The target is an NlpC/P60 domain-containing protein from Pseudoteredinibacter.

Target sequence: MLLRKQLESISQAYPRHQQWAYLERLAQYNEHNIRPVADPWPEHNYTCLVFALGLTNSRVYQQIVTRNEDVFAGPEFALFLISQGALKSVNKPQCGDLVLYSTSHERHYEICHAGLVEEDGKIISKWGLGGLWQHETFELPANYGKHTSYYAATDPERILNWFLKFARSRGADNARPRFKIEDIREA

Starting minibinder sequence: NFREEVLEIFEEFIMRLKLLYVNFRNAFGKTPTDIEDFIENFRSITRQFIEEMESVIREFLQQ

The predicted pose of the binder on its target:
Amino acid sequence: MLLRKQLESISQAYPRHQQWAYLERLAQYNEHNIRPVADPWPEHNYTCLVFALGLTNSRVYQQIVTRNEDVFAGPEFALFLISQGALKSVNKPQCGDLVLYSTSHERHYEICHAGLVEEDGKIISKWGLGGLWQHETFELPANYGKHTSYYAATDPERILNWFLKFARSRGADNARPRFKIEDIREA
Amino acid sequence: NFREEVLEIFEEFIMRLKLLYVNFRNAFGKTPTDIEDFIENFRSITRQFIEEMESVIREFLQQ
Repeated sequence: MLLRKQLESISQAYPRHQQWAYLERLAQYNEHNIRPVADPWPEHNYTCLVFALGLTNSRVYQQIVTRNEDVFAGPEFALFLISQGALKSVNKPQCGDLVLYSTSHERHYEICHAGLVEEDGKIISKWGLGGLWQHETFELPANYGKHTSYYAATDPERILNWFLKFARSRGADNARPRFKIEDIREA
Repeated sequence: NFREEVLEIFEEFIMRLKLLYVNFRNAFGKTPTDIEDFIENFRSITRQFIEEMESVIREFLQQ
């Protein structure tokens, strides 16, 4: 708990390019295994769920969200995927699986963060508009929630098709893309 | 050809700026550092635009 509050303070007080130095200093007082990860192309202009779902470089995704105010791959999209049975819940996560972080508030789960499961139970996750970090499951800001749920890796092409359906359900007339799934860049 | 390339670079630049705005509005836990990260992203997008424009202009003037 103390570590997570210190991480929250660092993530809120310092911009991306300064955070690593503060995390290194923090390790002298409160050991952690957080390490930086190089951003995929294009640089750091993406959010946690977009990264975790493999949509970072999808031009179709980008065109939809820049044209439609109410359509974004955020908590509501994650809940949509779950509600449609698009994500298969797993008890023992494997490399490549999706992790969702949440907090409970009066019979509601609020999804606060997302990441990718890596080897040895480590996570890669994007902290807002800041850095991309490799960390242990709960080596992340306190405000990202106390609960995790895991879902089997799902092909980004299938996720994009679900995103198109989500966009249509919210009245986005331009949900039909001109670009095909091959426009999504692989890492 | 030159006109089309310039228009494509401008369209990409505008799309990247719109995407940055969308990501900023939807980022969880907005803080003062999110403003600085926004500005850093803006500078990067702008630099990339300038570099692409310089390349196209140089190519056109060297034909």

All structures here are computed models, and the outcomes are predictions drawn from them rather than measurements.

The first variant makes the substitutions T33V and D37N in the binder's second helix. T33 hydrogen-bonds to the backbone of target S11 and Q12, while D37 bonds to the backbone of target R16 and touches P15 and L129. Predicted affinity is essentially unchanged, so the starting design stays. V33 trades its bonds for packing along target Q12 through P15, and N37 keeps its backbone bond, which apparently needs no charge.

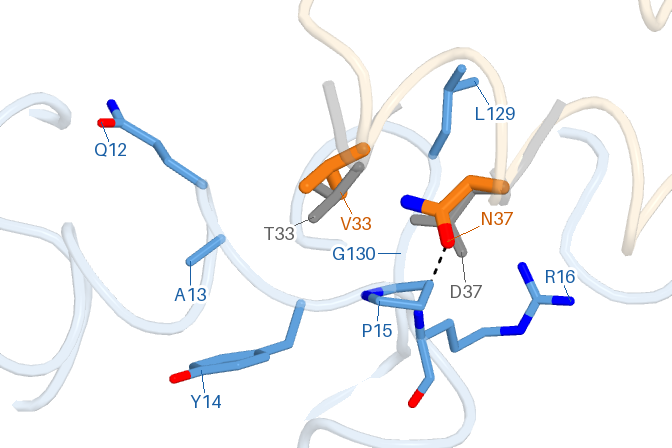
T33V and D37N, with old side chains in gray, new ones in orange, and target residues including Q12, P15, R16 and L129 in blue. Each close-up shows one of several predicted models, with close polar atoms joined by dashes; the text goes by what most predictions agree on, which may be fewer bonds.

Next come E12D, F28H and S44A. Binder E12 forms a salt bridge with target R59, the loop residue F28 rests on target C112, and S44 hydrogen-bonds to target E43. The variant ranks level with the start. D12 preserves the bridge, H28 only grazes the target, and A44 has no lasting contact, suggesting that the serine's bond is dispensable.

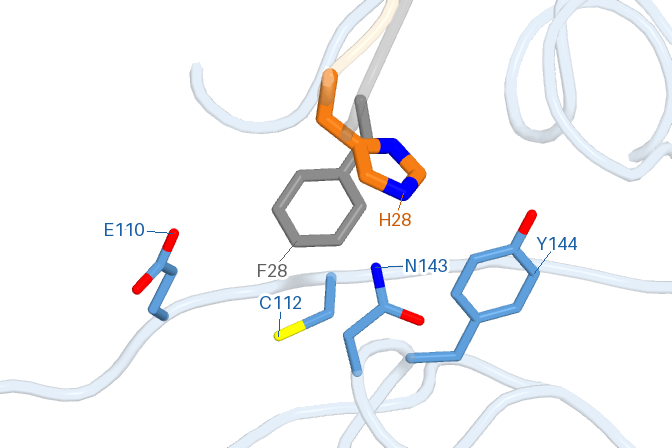
F28H near target C112, N143 and Y144.

R16Y, L19T and N23H alter the first helix. Binder R16 touches target P42 and Q62, L19 lies against target Q62 and T66, and N23 bonds to both backbone and side chain of target N45. The result is a large predicted loss. Y16 reaches target W41, T19 hardly meets its neighbors, and H23 keeps only the backbone bond to N45 while adding one to target Y61. Lost leucine packing or a poorly fitting ring could be responsible.

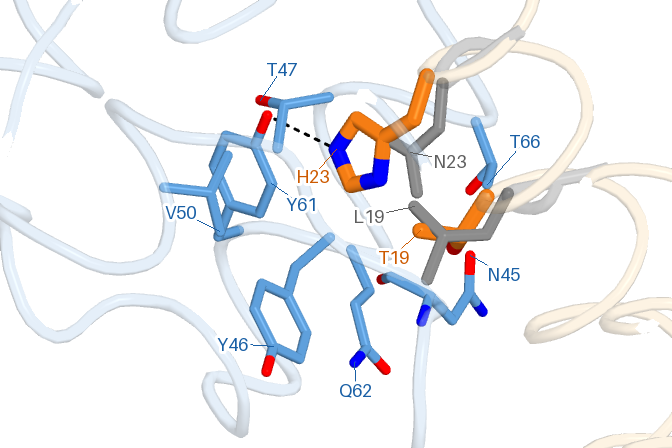
N23H and L19T with target N45, Y61, Q62 and T66.

L20R, N23E and E36M replace two binder residues that contact target N45, along with E36, which touches target P15. This combination is expected to reduce affinity sharply. R20 bonds to the backbone of target E43, E23 loses the side-chain bond to N45, and M36 disengages. The likely cost is placing charges around N45, where they would have to shed water.

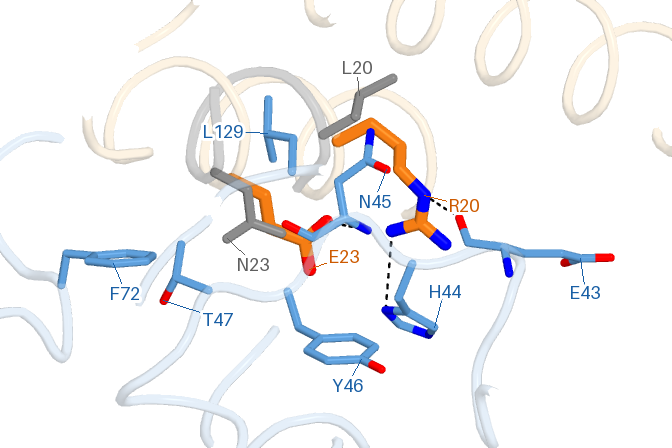
N23E and L20R beside target E43, H44, N45 and Y46.

N23V and F28Q remove the asparagine bonded to target N45 and the ring lying on target C112. Predicted binding holds steady. V23 sits against target N45 and Y46, and Q28 bonds to the backbone of target I111. Unless Q28 compensates, the asparagine's bonds are not essential, and position 23 may simply suit a compact, neutral residue.

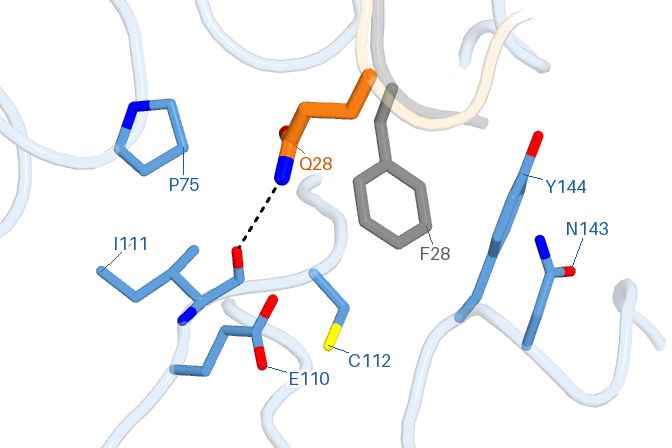
F28Q among target P75, I111 and C112.

Another variant combines E12D, L20I and F28W, at positions contacting target R59, N45 and C112, respectively. It ranks about the same as the start. The salt bridge survives, I20 stays against N45, and W28 spreads over a patch including target C48, P75 and H113. A broader contact surface need not bring a predicted gain.

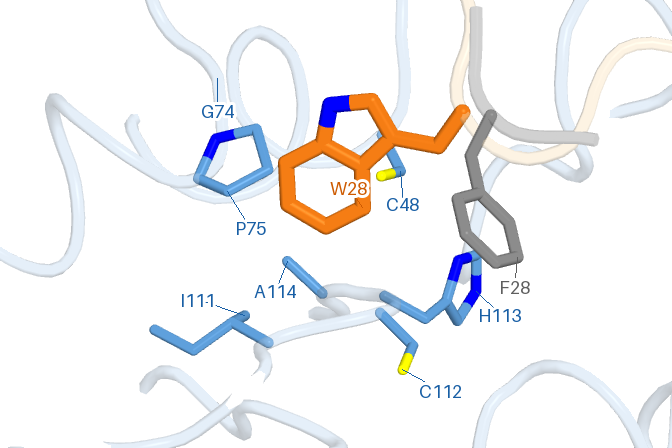
F28W with target C48, P75, C112 and H113.

E12Y and L19H replace the glutamate paired with target R59 and the leucine against target Q62 and T66. The variant is far inferior by the score. Y12 touches R59 without a salt bridge, and H19 keeps the leucine's neighbors. Losing the charge pair, partly burying a polar ring, or both may explain the drop.

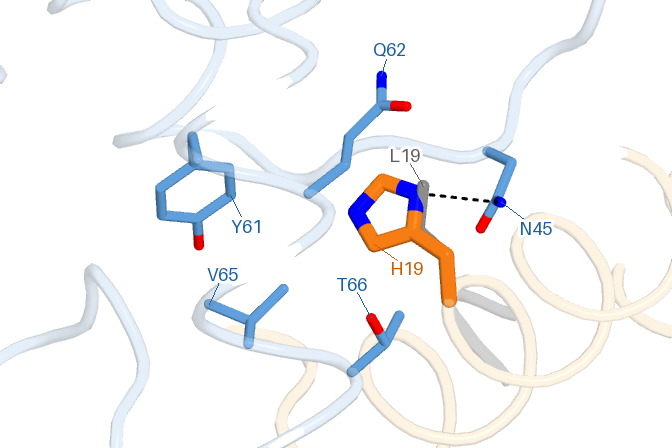
L19H near target Q62, V65 and T66.

F28T, T31Q and N41H follow. Binder F28 contacts target C112, T31 brushes target S11, and N41 leans on target H44. The ranking scarcely moves, and the start remains the best design so far. T28 nearly loses contact, Q31 meets target Q12, and H41 bonds to the backbone of target E43 and L129. Position 28 appears tolerant of very different side chains.

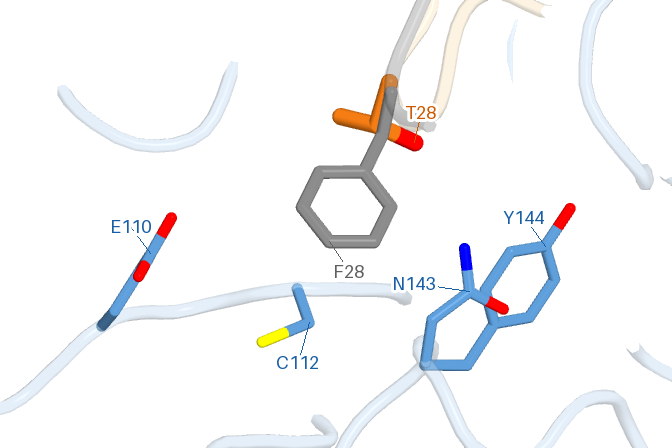
F28T beside target C112, N143 and Y144.

M15L is paired with D37N. In the first helix, M15 touches target Q62; in the second, D37 bonds to the backbone of target R16. The pair is expected to enhance affinity and becomes the best design so far. L15 lies against target R59 and T66, N37 retains its bond, and the backbone of binder L20 gains one to target N45. Since D37N brought no gain alongside T33V, leucine's fit is a plausible cause, though neither substitution is tested alone.

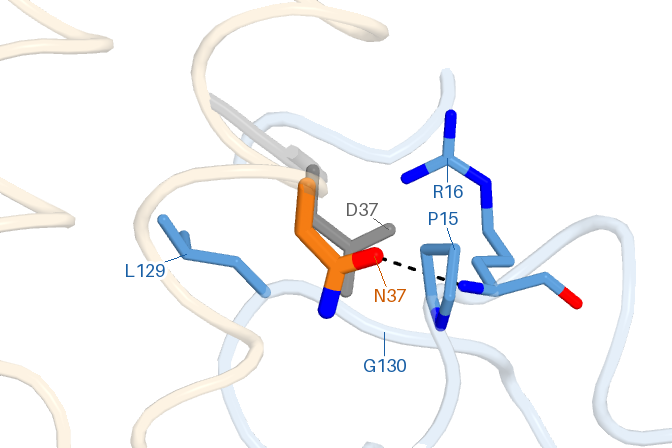
D37N with target P15, R16 and L129.

On this new background come T31Y and N37L. Binder T31 now touches target Q12, and N37 holds the backbone of target R16. The variant ranks worse and is dropped. Y31 moves to target G128, while L37 packs against target Y14, P15 and L129 but cannot make the amide's hydrogen bond. That loss may matter, as may the disappearance of bonds from the first helix to target N45.

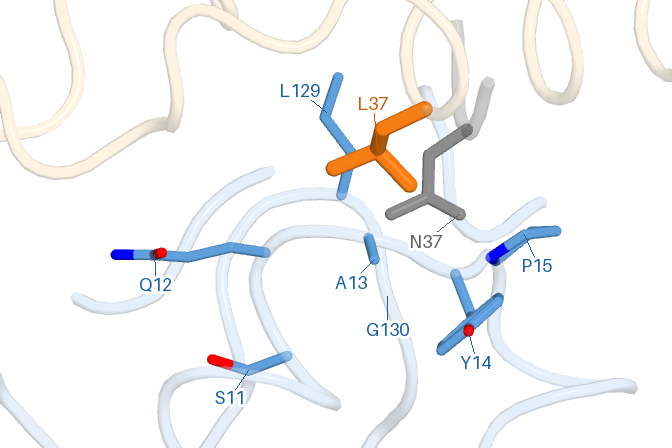
N37L among target Y14, P15 and L129.

R16M, T33G and N41I are tried together. Binder R16 bonds through its backbone to target N45, T33 bonds to the backbone of target S11, and N41 bonds to the target's own R16. They are predicted to strengthen binding, and all three are carried forward. M16 packs against target W41 and P42, G33 makes a main-chain bond with target Q12, and I41 contacts target H44, N45 and L129. Added nonpolar packing and a closer approach at glycine could each contribute.

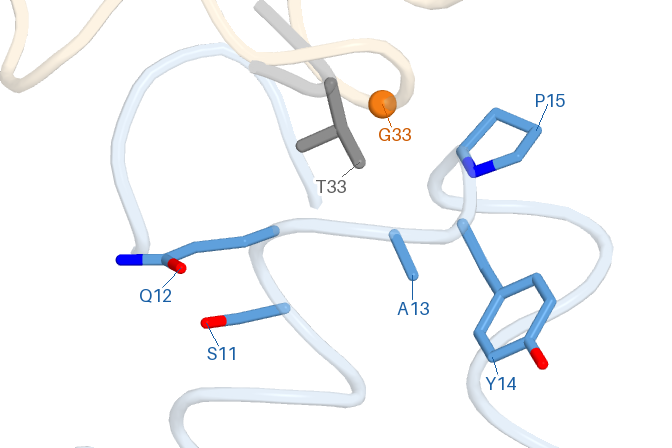
T33G alongside target S11, Q12 and A13.

The next substitutions are M16E, T31D and P32V. Binder M16 covers target W41 and P42, T31 bonds to the backbone of target Q12, and P32 skims target Q12 and A13. This is a predicted loss against the best design so far. V32 gains a main-chain bond to Q12 as D31 loses its bond, E16 gives up the methionine's packing, and several contacts with target N45 vanish. A carboxylate probably suits the tryptophan and proline surface poorly.

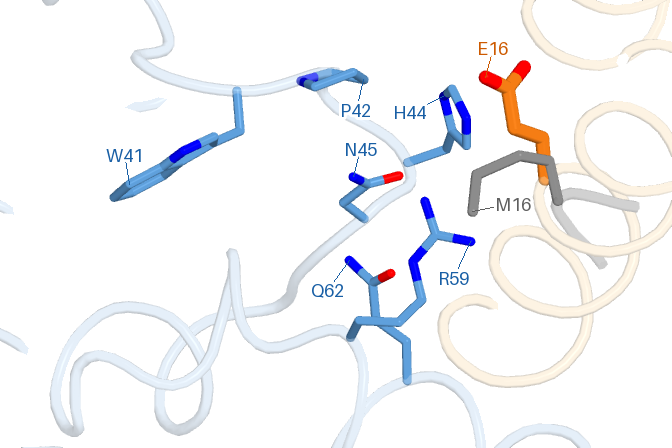
M16E near target W41, P42, H44 and N45.

L15F, T31E and E36L change the binder residues touching target R59 and T66, Q12, and P15, respectively. No appreciable change in affinity is expected, and the variant is not kept. F15 extends to target Q62 and Q63, E31 bonds to target N143, and L36 meets target Y14 and P15. The contacts do not explain why these additions bring no benefit.

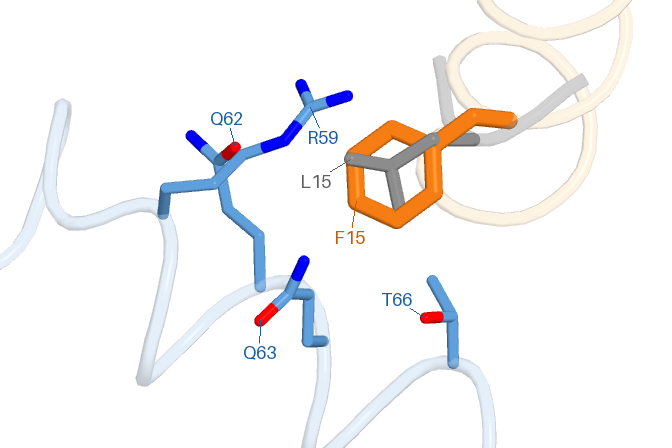
L15F with target R59, Q62, Q63 and T66.

M16R and R25K replace the methionine on target W41 and P42 and an arginine bonded to the backbone of target E69. The variant roughly ties with the best design so far, which stands. Binder R16 forms a salt bridge with target E43, and K25 forms one with E69. Either these offset the lost packing, or methionine contributed little to the earlier predicted gain.

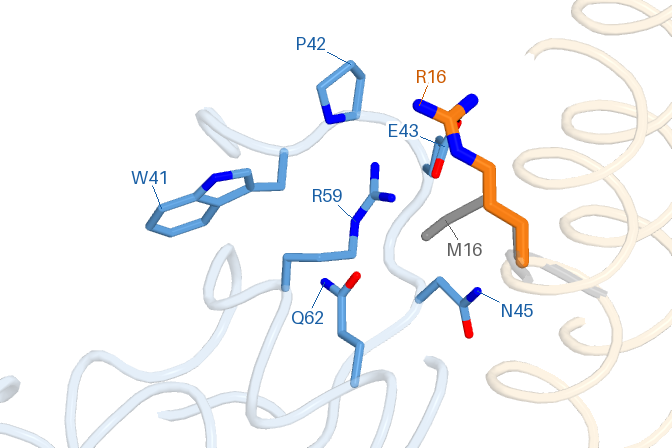
M16R beside target W41, P42 and E43.

L20P, T31A and E40R span both helices and the loop. The backbone of binder L20 bonds to target N45, T31 bonds to target Q12, and E40 pairs with target R16 while bonding to H17. Binding is predicted to weaken greatly. P20 touches target H44, several bonds to N45 disappear, and A31 merely rests on Q12. R40 reaches target E43 but sits near the positive target R16. Helix distortion by proline and charge repulsion are both plausible causes.

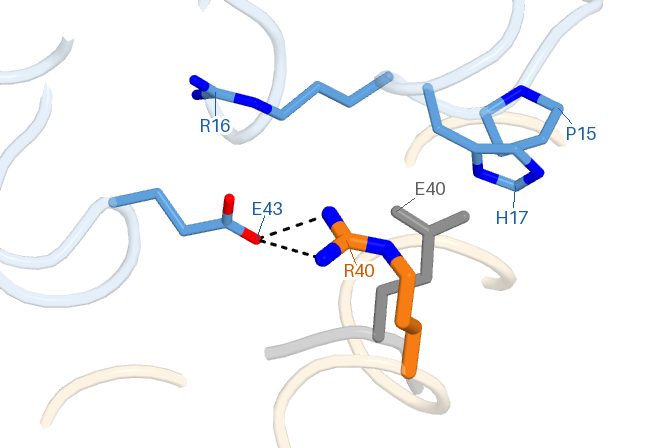
E40R with target R16, H17 and E43.

The best design overall carries M15L, R16M, T33G, D37N and N41I. It ranks better than the start, and its interface is modeled with confidence.

Final sequence: NFREEVLEIFEEFILMLKLLYVNFRNAFGKTPGDIENFIEIFRSITRQFIEEMESVIREFLQQ

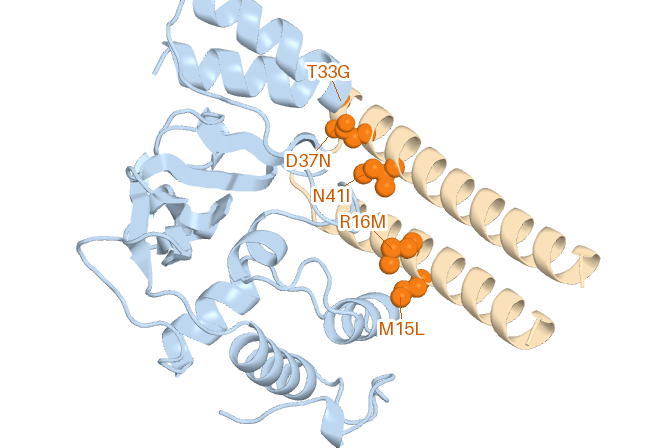
The final complex, with the target in pale blue, the binder in pale orange, and side chains that differ from the start as orange spheres.

The predictions favor a first helix that presents nonpolar side chains: binder L15, L19 and V22 against the target stretch from R59 to T66, L20 beside target N45, and F24 on target L129. They also favor keeping an acid at binder position 12, opposite target R59, and a compact, neutral residue at 23. Position 16 accepts methionine or arginine.

In the second helix, the favored arrangement has glycine at 33 beside target Q12, asparagine or aspartate at 37 to bond with the backbone of target R16, glutamate at 40 to pair with that arginine, and isoleucine at 41 against target H44 and L129. Binder loop position 28 is permissive.

Because the substitutions came in groups, the warnings are inferences. The predictions argue against polar replacements for binder L19, arginine or proline at 20, histidine or glutamate at 23, glutamate at 16, leucine at 37, and giving up the acids at 12 and 40.